Nanobody design against a Streptomyces carrier domain-containing protein

Target, a carrier domain-containing protein from Streptomyces: MTTGPLTGGTTEAGTTAADAAGPYPARIAELWSAALGTPVTAAGHDFFADGGDSFQAALATATVRREWGLEITVQLLIDHPVLREYAERVARLVDER

Starting nanobody, numbered sequentially along its chain: QVQLVESGGGLVQAGGSLRLSCAASGRTSSIDYLAWFRQAPGKEREFVAAVSRGGKTYYADSVKGRFTISRDNAKNTVFLQMNSLKPEDTAVYYCAAFVFFIAGGPLDVDIYWGQGTQVTVSS

All structures and binding outcomes here are computed predictions, not measurements.

1. The binder's Tyr58, in CDR2, hydrogen-bonds to the target's Asp53 and lies against that residue, Phe55 and Gln56. Is Tyr58→Val predicted to be deleterious to binding? Yes, it is deleterious. Valine only grazes Asp53 and Gln56, giving up the hydrogen bond and the Phe55 contact. The binder's Ala35 now meets Phe55 and its Leu107 meets target Val74, but the short, branched side chain probably covers too little of the surface left by the ring.

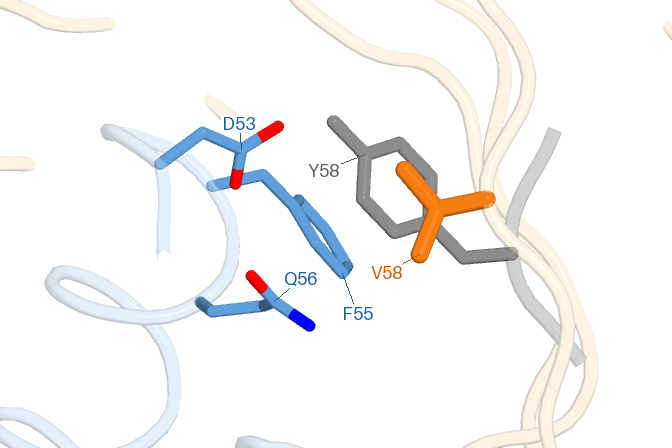
Tyr58→Val beside target Asp53, Phe55 and Gln56, with the old side chain gray, the new one orange and the target's residues blue. Here and below, any dashes link polar atoms that lie close in one sampled model; a bond that most other predictions lack is treated as absent in the text.

2. In CDR3, the binder's Phe98 rests against the target's helical residues Phe55 and Ala58. Does Phe98→Gly strengthen or weaken the modelled complex? It weakens it greatly, and the binder has no reliable placement. Glycine removes the whole side chain and loosens the backbone, so the likely cost is a hole beside Phe55 and a less ordered loop.

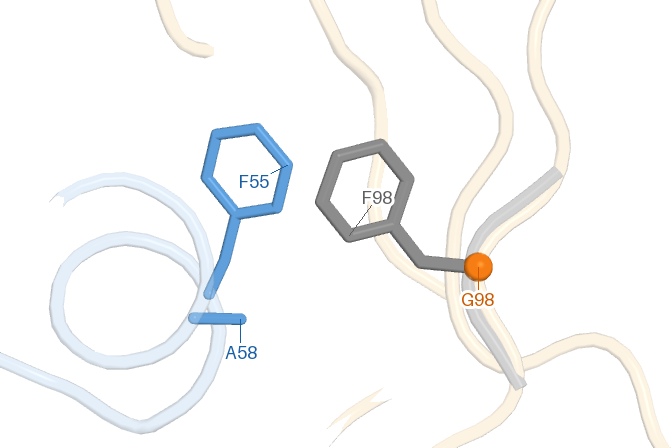
Phe98→Gly, laid onto the parent's pose, with target Phe55 and Ala58.

3. The binder's Tyr58 offers its hydroxyl to target Asp53 and its ring to Asp53, Phe55 and Gln56. Does Tyr58→Phe make this nanobody a better predicted binder? No, it is about the same, and the parent sequence keeps tyrosine. Phenylalanine preserves the packing without the hydrogen bond, while the binder's Tyr33 gains a hydrogen bond to Asp53 and its Ala35 touches Phe55. Set beside valine, this suggests that the ring matters more than the hydroxyl, although Tyr33 may be compensating.

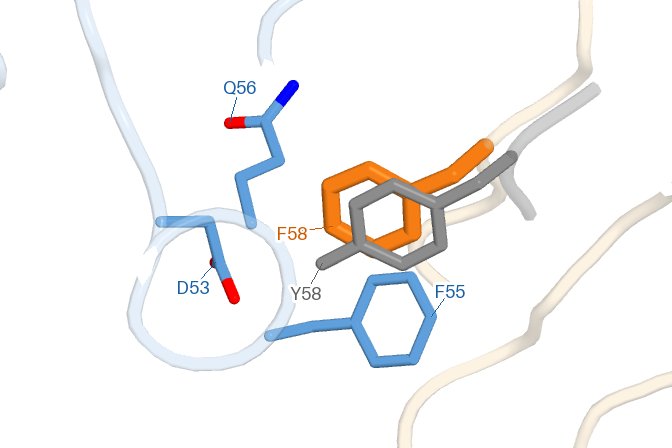
Tyr58→Phe with target Asp53, Phe55 and Gln56.

4. The binder's Tyr33, in CDR1, hydrogen-bonds to target Ser54 and touches Phe55, which Tyr58 also contacts. In CDR3, Phe100 covers target Ser54 and Ala58, while Leu107 touches Ile78 and hydrogen-bonds through its backbone to Thr73, Val74 and Gln75. Does the candidate with Tyr33→Val, Tyr58→Phe, Phe100→Asn and Leu107→Trp enhance predicted binding? No, it reduces binding sharply, leaving the arrangement of the complex uncertain. Tyr58→Phe is tolerated alone, so suspicion falls on the lost rings at 33 and 100 or the added bulk at 107, but these cannot be separated.

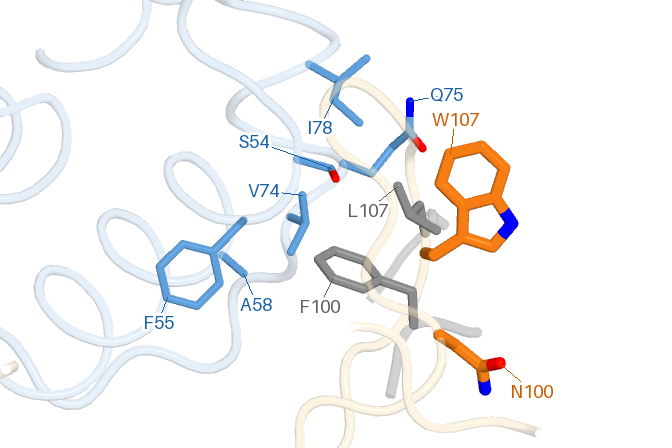
Leu107→Trp and Phe100→Asn, laid onto the parent's pose, with target Ser54, Phe55, Ala58, Val74, Gln75 and Ile78.

5. Within CDR3, Phe98 and Phe100 lie on the target's helix around Ala58, Pro106 meets target Thr73 and Gln75, and Ile111 just brushes target Ala62. Are Phe98→Asn, Phe100→Arg, Pro106→Leu and Ile111→Met together expected to be deleterious to binding? Yes, severely, and no dependable docking emerges. Putting polar side chains in place of both rings plausibly strips away hydrophobic packing, though no single mutation can be blamed.

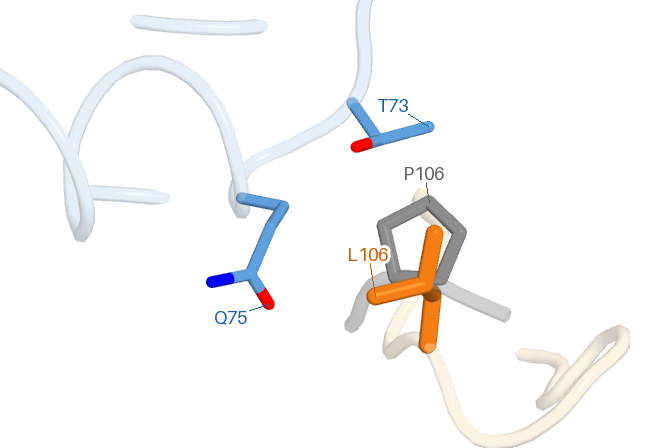
Pro106→Leu with target Thr73 and Gln75.

6. The binder's Tyr33 and Tyr58 both touch target Phe55, and its Leu107 makes backbone hydrogen bonds along Thr73 to Gln75. Its Asp108, in CDR3, forms a salt bridge with target Arg65 and touches Thr73. Do Tyr33→Lys, Tyr58→Met, Leu107→Gln and Asp108→Ile strengthen or weaken the predicted complex? They weaken it greatly, and the binder's position becomes unclear. The candidate removes aromatic neighbors of Phe55 and a polar partner for Arg65 at once, and either loss could contribute.

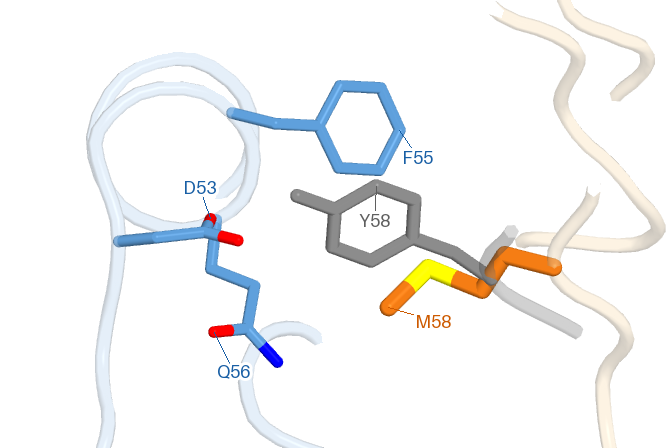
Tyr58→Met with target Asp53, Phe55 and Gln56.

7. The parent sequence still has Tyr58 spanning target Asp53, Phe55 and Gln56. Does Tyr58→Gly make a better binder in the prediction? No, a far worse one, whose orientation cannot be trusted. The single mutations here now form a series: phenylalanine holds level, valine falls back and glycine falls much further. This patch appears to need the broad surface of a ring.

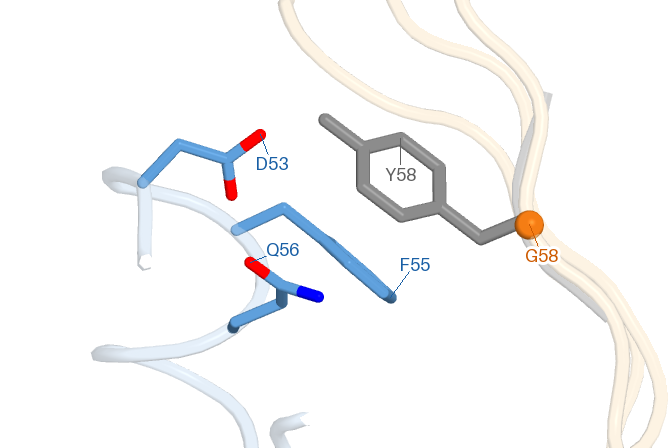
Tyr58→Gly, laid onto the parent's pose, with target Asp53, Phe55 and Gln56.

8. The binder's Phe100 sits against the small side chains of target Ser54 and Ala58. Does the Phe100→Arg variant enhance computed binding? No, it reduces it. Arginine finds no lasting partner and the binder shifts, losing its Tyr33 hydrogen bond to Ser54, its Phe47 contact with Leu59 and its Lys56 salt bridge with Asp53. The binder's Phe101 and Leu107 gain contacts with Arg65 and Val74, respectively, but its Glu44 comes close to the like-charged target Glu30. A flat, nonpolar ring probably seats against this uncharged spot better than a long, charged chain.

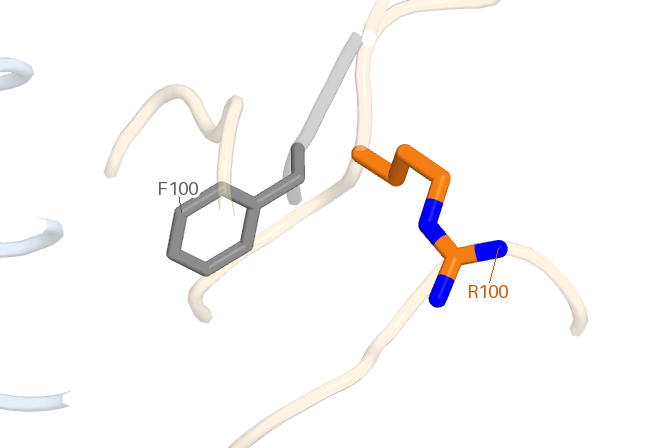
Phe100→Arg, with the old binder laid onto the new pose and no target residue near enough to draw.

9. The binder's Ala50, in CDR2, touches target Phe55, as does the framework residue Phe47. Is Ala50→Trp predicted to be deleterious to binding? Yes, strongly, and no credible complex is found. With the binder's aromatic side chains already gathered around Phe55, tryptophan probably takes up the space that the target's ring needs.

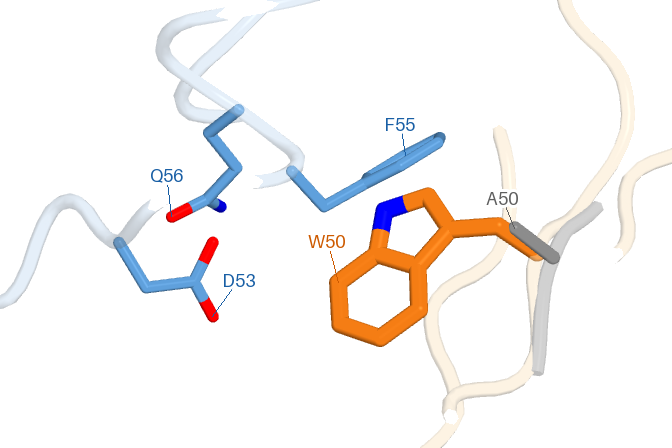
Ala50→Trp, laid onto the parent's pose, with target Asp53, Phe55 and Gln56.

10. In CDR3, the binder's Val109 contacts target Ala58 and Val74. Does Val109→Phe strengthen or weaken the modelled complex? It strengthens it, and this candidate becomes the parent sequence. The ring keeps both contacts and extends to Thr61, Ala62 and Arg65, apparently filling room between the target's helices that valine leaves empty. The binder's Leu107 also gains a contact with Val74. The gain comes despite the loss of Tyr33's hydrogen bond to Ser54 and Leu107's backbone-to-backbone bond with Gln75.

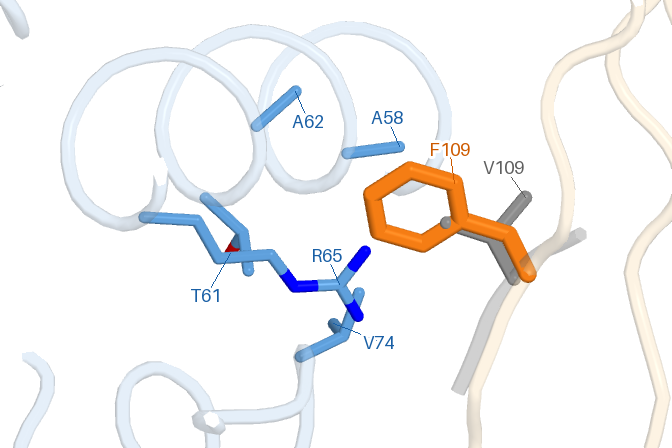
Val109→Phe with target Ala58, Thr61, Ala62, Arg65 and Val74.

11. The binder's Asp108 pairs its negative charge with target Arg65 and leans on Thr73. Does Asp108→Asn make a better predicted binder? No, it is essentially no different, and aspartate stays. Asparagine, similar in shape but neutral, hydrogen-bonds to Arg65 and still touches Thr73. A hydrogen bond seems to serve about as well here as a salt bridge.

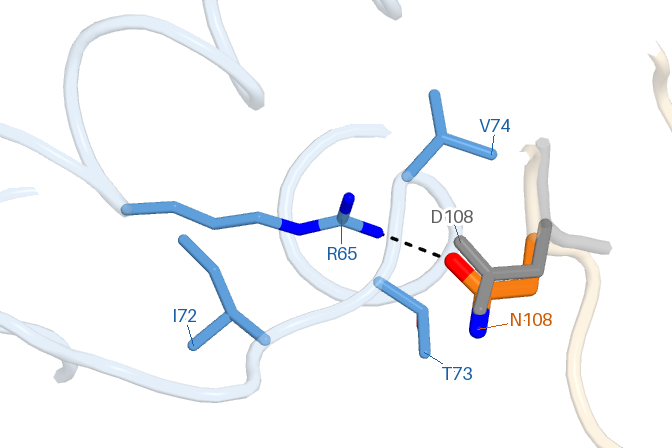
Asp108→Asn with target Arg65, Ile72, Thr73 and Val74.

12. In the current parent sequence, Pro106 of CDR3 touches only target Gln75. Does the Pro106→Ile variant enhance predicted binding? Yes, it does, and the mutation is carried forward. Isoleucine contacts Thr73 as well as Gln75. Its branched hydrocarbon side chain may cover the nonpolar parts of those residues more fully, and removing proline's backbone constraint may also help the loop settle.

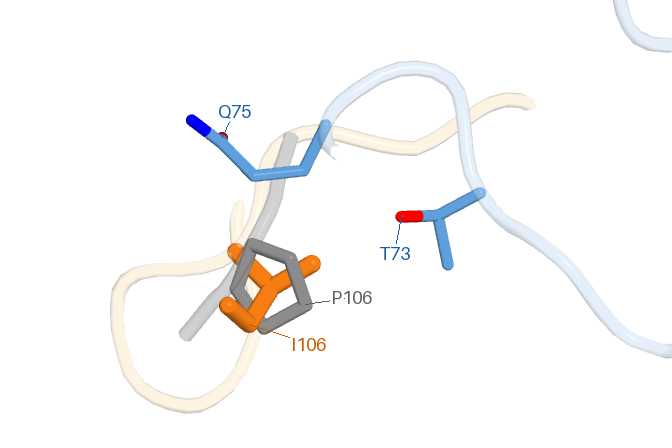
Pro106→Ile with target Thr73 and Gln75.

13. The binder's Lys56, in CDR2, forms a salt bridge with target Asp53, and its Asp108 forms one with Arg65. Its Leu107 touches Val74 and makes a backbone hydrogen bond to Gln75, while Phe109 lies among Ala58, Thr61, Ala62, Arg65 and Val74. Is the combination of Lys56→Asp, Leu107→Gln, Asp108→Asn and Phe109→Tyr expected to be deleterious to binding? Yes, it is. Asp56 has no stable target contact, and Asn108 retains only Thr73. Tyr109 hydrogen-bonds to the backbone of Ala58 and Ala62 but no longer nestles against Ala62 or Arg65, while Gln107 keeps leucine's contacts and adds Ile78. The charge reversal near Asp53 and the lost hold on Arg65 are plausible causes, but neither is isolated.

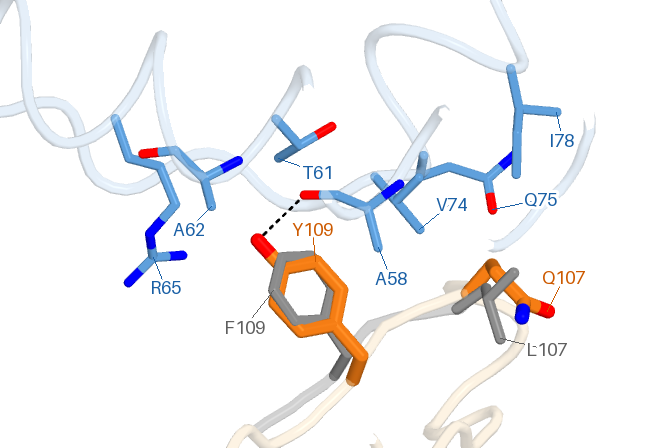
Phe109→Tyr and Leu107→Gln with target Ala58, Thr61, Ala62, Arg65, Val74, Gln75 and Ile78.

14. With Ile106 now in the parent sequence, the binder's Asp108 still pairs with target Arg65 and touches Thr73. Does Asp108→Asn strengthen or weaken the computed complex in this setting? It does neither, and it is not retained. Asparagine again hydrogen-bonds to Arg65 and keeps Thr73, and the binder's Glu44 gains a salt bridge with target Arg27. The repeat supports the inference that position 108 does not need a charge.

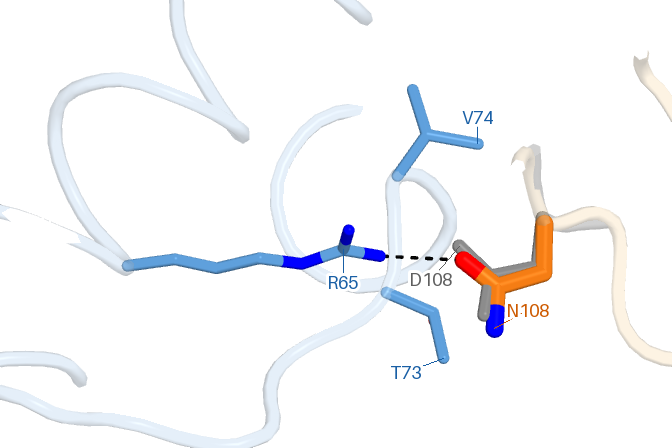
Asp108→Asn with target Arg65, Thr73 and Val74.

15. The binder's Ile102 lies in CDR3 but makes no consistent contact with the target. Does Ile102→Ser make a better binder in the model? Yes, it does, and serine enters the parent sequence. It makes no consistent contact either, but the binder's Leu107 regains its backbone-to-backbone hydrogen bond with target Gln75. The effect is presumably indirect, perhaps through the shape of the loop.

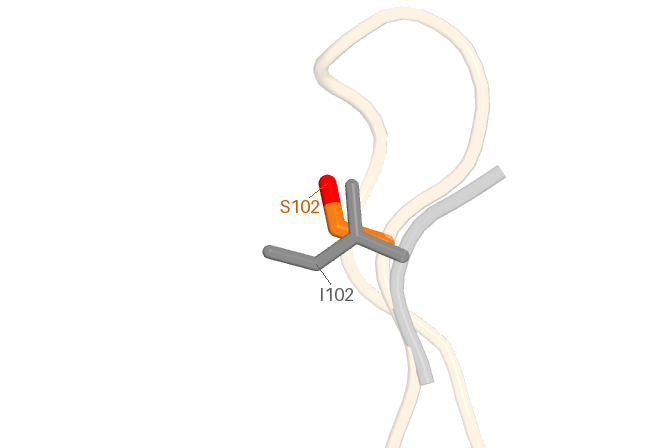
Ile102→Ser, with no target residue near enough to draw.

16. The binder's Asp108 now hydrogen-bonds to the backbone of target Val74, besides pairing with Arg65 and touching Thr73. Does the Asp108→Tyr variant enhance predicted binding? No, it reduces it. Tyrosine keeps only the Thr73 contact. Leu107's backbone-to-backbone bond with target Gln75 also disappears, as does the Tyr33 hydrogen bond to target Ser54, which is present again in this parent. Since asparagine is tolerated, the problem is probably bulk and poorly placed polar atoms more than the missing charge.

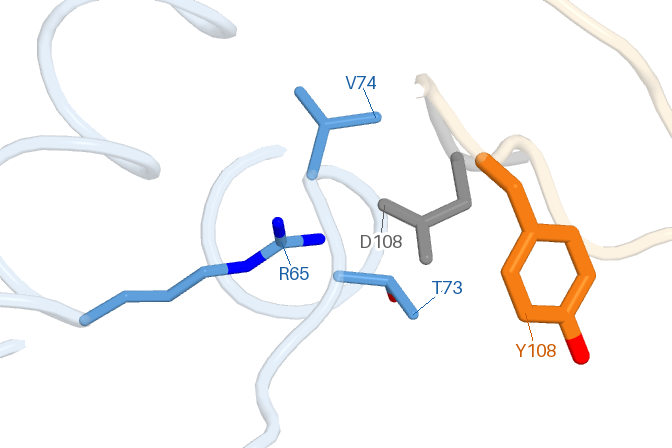
Asp108→Tyr with target Arg65, Thr73 and Val74.

17. Further along CDR3, the binder's Asp110 has no regular partner on the target. Is Asp110→Thr predicted to be deleterious to binding? No, it is neutral, and the parent sequence is unchanged. Threonine finds no partner either, which suggests that the charge here matters little to the interface.

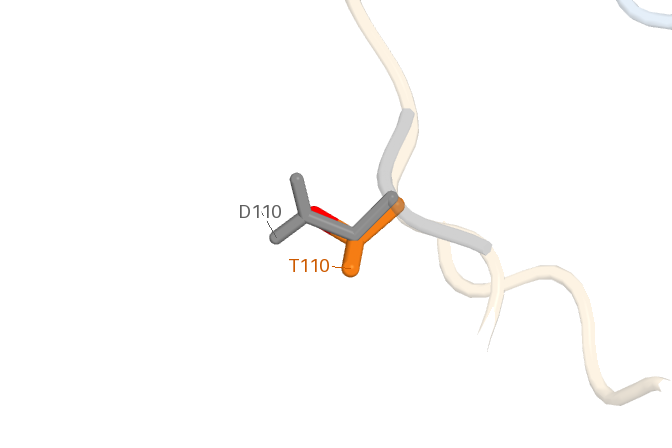
Asp110→Thr, with no target residue near enough to draw.

18. The binder's Ser52 and Gly54, in CDR2, make no sustained target contacts. Its Leu107 touches target Val74 and Ile78 and bonds through its backbone to Gln75, while Asp108 engages Arg65, Thr73 and the Val74 backbone. Do Ser52→Gly, Gly54→Asp, Leu107→Glu and Asp108→Asn strengthen or weaken the predicted complex? They strengthen it, and all are carried forward. The new CDR2 residues still stay clear of the target. Glu107 keeps the Gln75 bonds and the Ile78 contact, Asn108 hydrogen-bonds to Arg65 and touches Thr73, and neither retains its link to Val74. These contacts do not explain the gain, and no one mutation can take the credit.

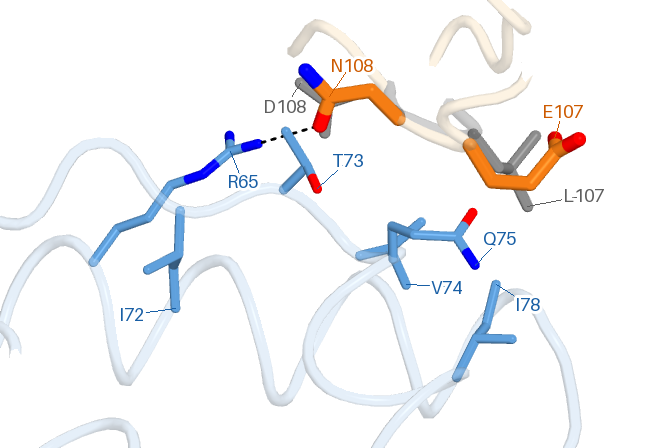
Leu107→Glu and Asp108→Asn with target Arg65, Ile72, Thr73, Val74, Gln75 and Ile78.

19. The binder's Ala50 still presents its methyl group to target Phe55. Does Ala50→Ile make this nanobody a better predicted binder? No, a far worse one, with no convincing fit to the target. Isoleucine, like tryptophan, is hydrophobic but larger than alanine, so both results point to a shortage of space beside Phe55.

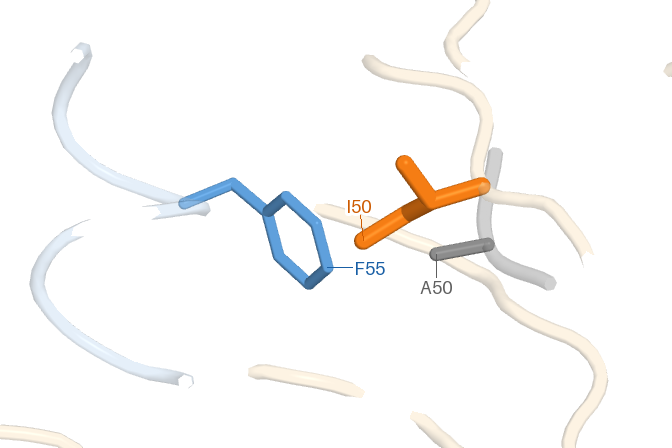
Ala50→Ile with target Phe55.

The best design overall is candidate 18, which is predicted to bind far better than the starting nanobody and has a confidently modelled interface. It carries Ser52→Gly, Gly54→Asp, Ile102→Ser, Pro106→Ile, Leu107→Glu, Asp108→Asn and Val109→Phe.

Final sequence: QVQLVESGGGLVQAGGSLRLSCAASGRTSSIDYLAWFRQAPGKEREFVAAVGRDGKTYYADSVKGRFTISRDNAKNTVFLQMNSLKPEDTAVYYCAAFVFFSAGGIENFDIYWGQGTQVTVSS

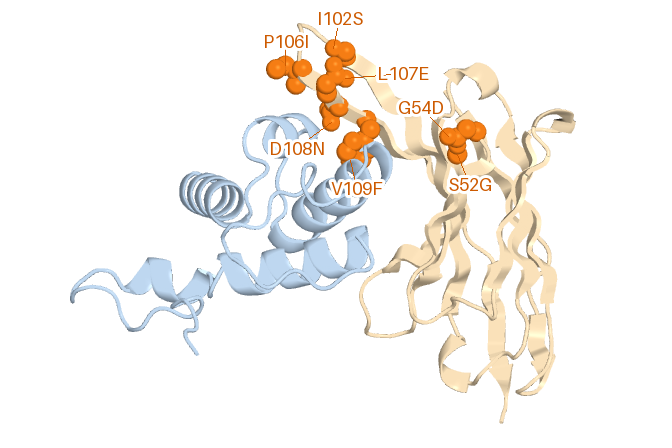
The whole final complex, with the target pale blue, the binder pale orange and the side chains that differ from the start as orange spheres.

The predictions favor a binder that surrounds target Phe55 and covers neighboring Ala58 with aromatic side chains. That means tyrosine or phenylalanine at binder position 58 and phenylalanine at 98 and 100, with a small alanine at 50 leaving room. Tyr33 and Phe47 also touch Phe55, Phe37 and Phe47 meet target Leu59, and Lys56 pairs with target Asp53, though none of these binder residues is tested alone.

Around target Arg65 and Thr73 to Ile78, the predictions favor phenylalanine at binder position 109, isoleucine at 106, and a compact polar partner for Arg65 at 108, either aspartate or asparagine. Position 107 appears to work largely through backbone hydrogen bonds to Gln75, and serine at 102 seems to help indirectly. They disfavor shrinking the rings at 58 or 98, placing arginine at 100, enlarging 50, and putting a bulky ring at 108.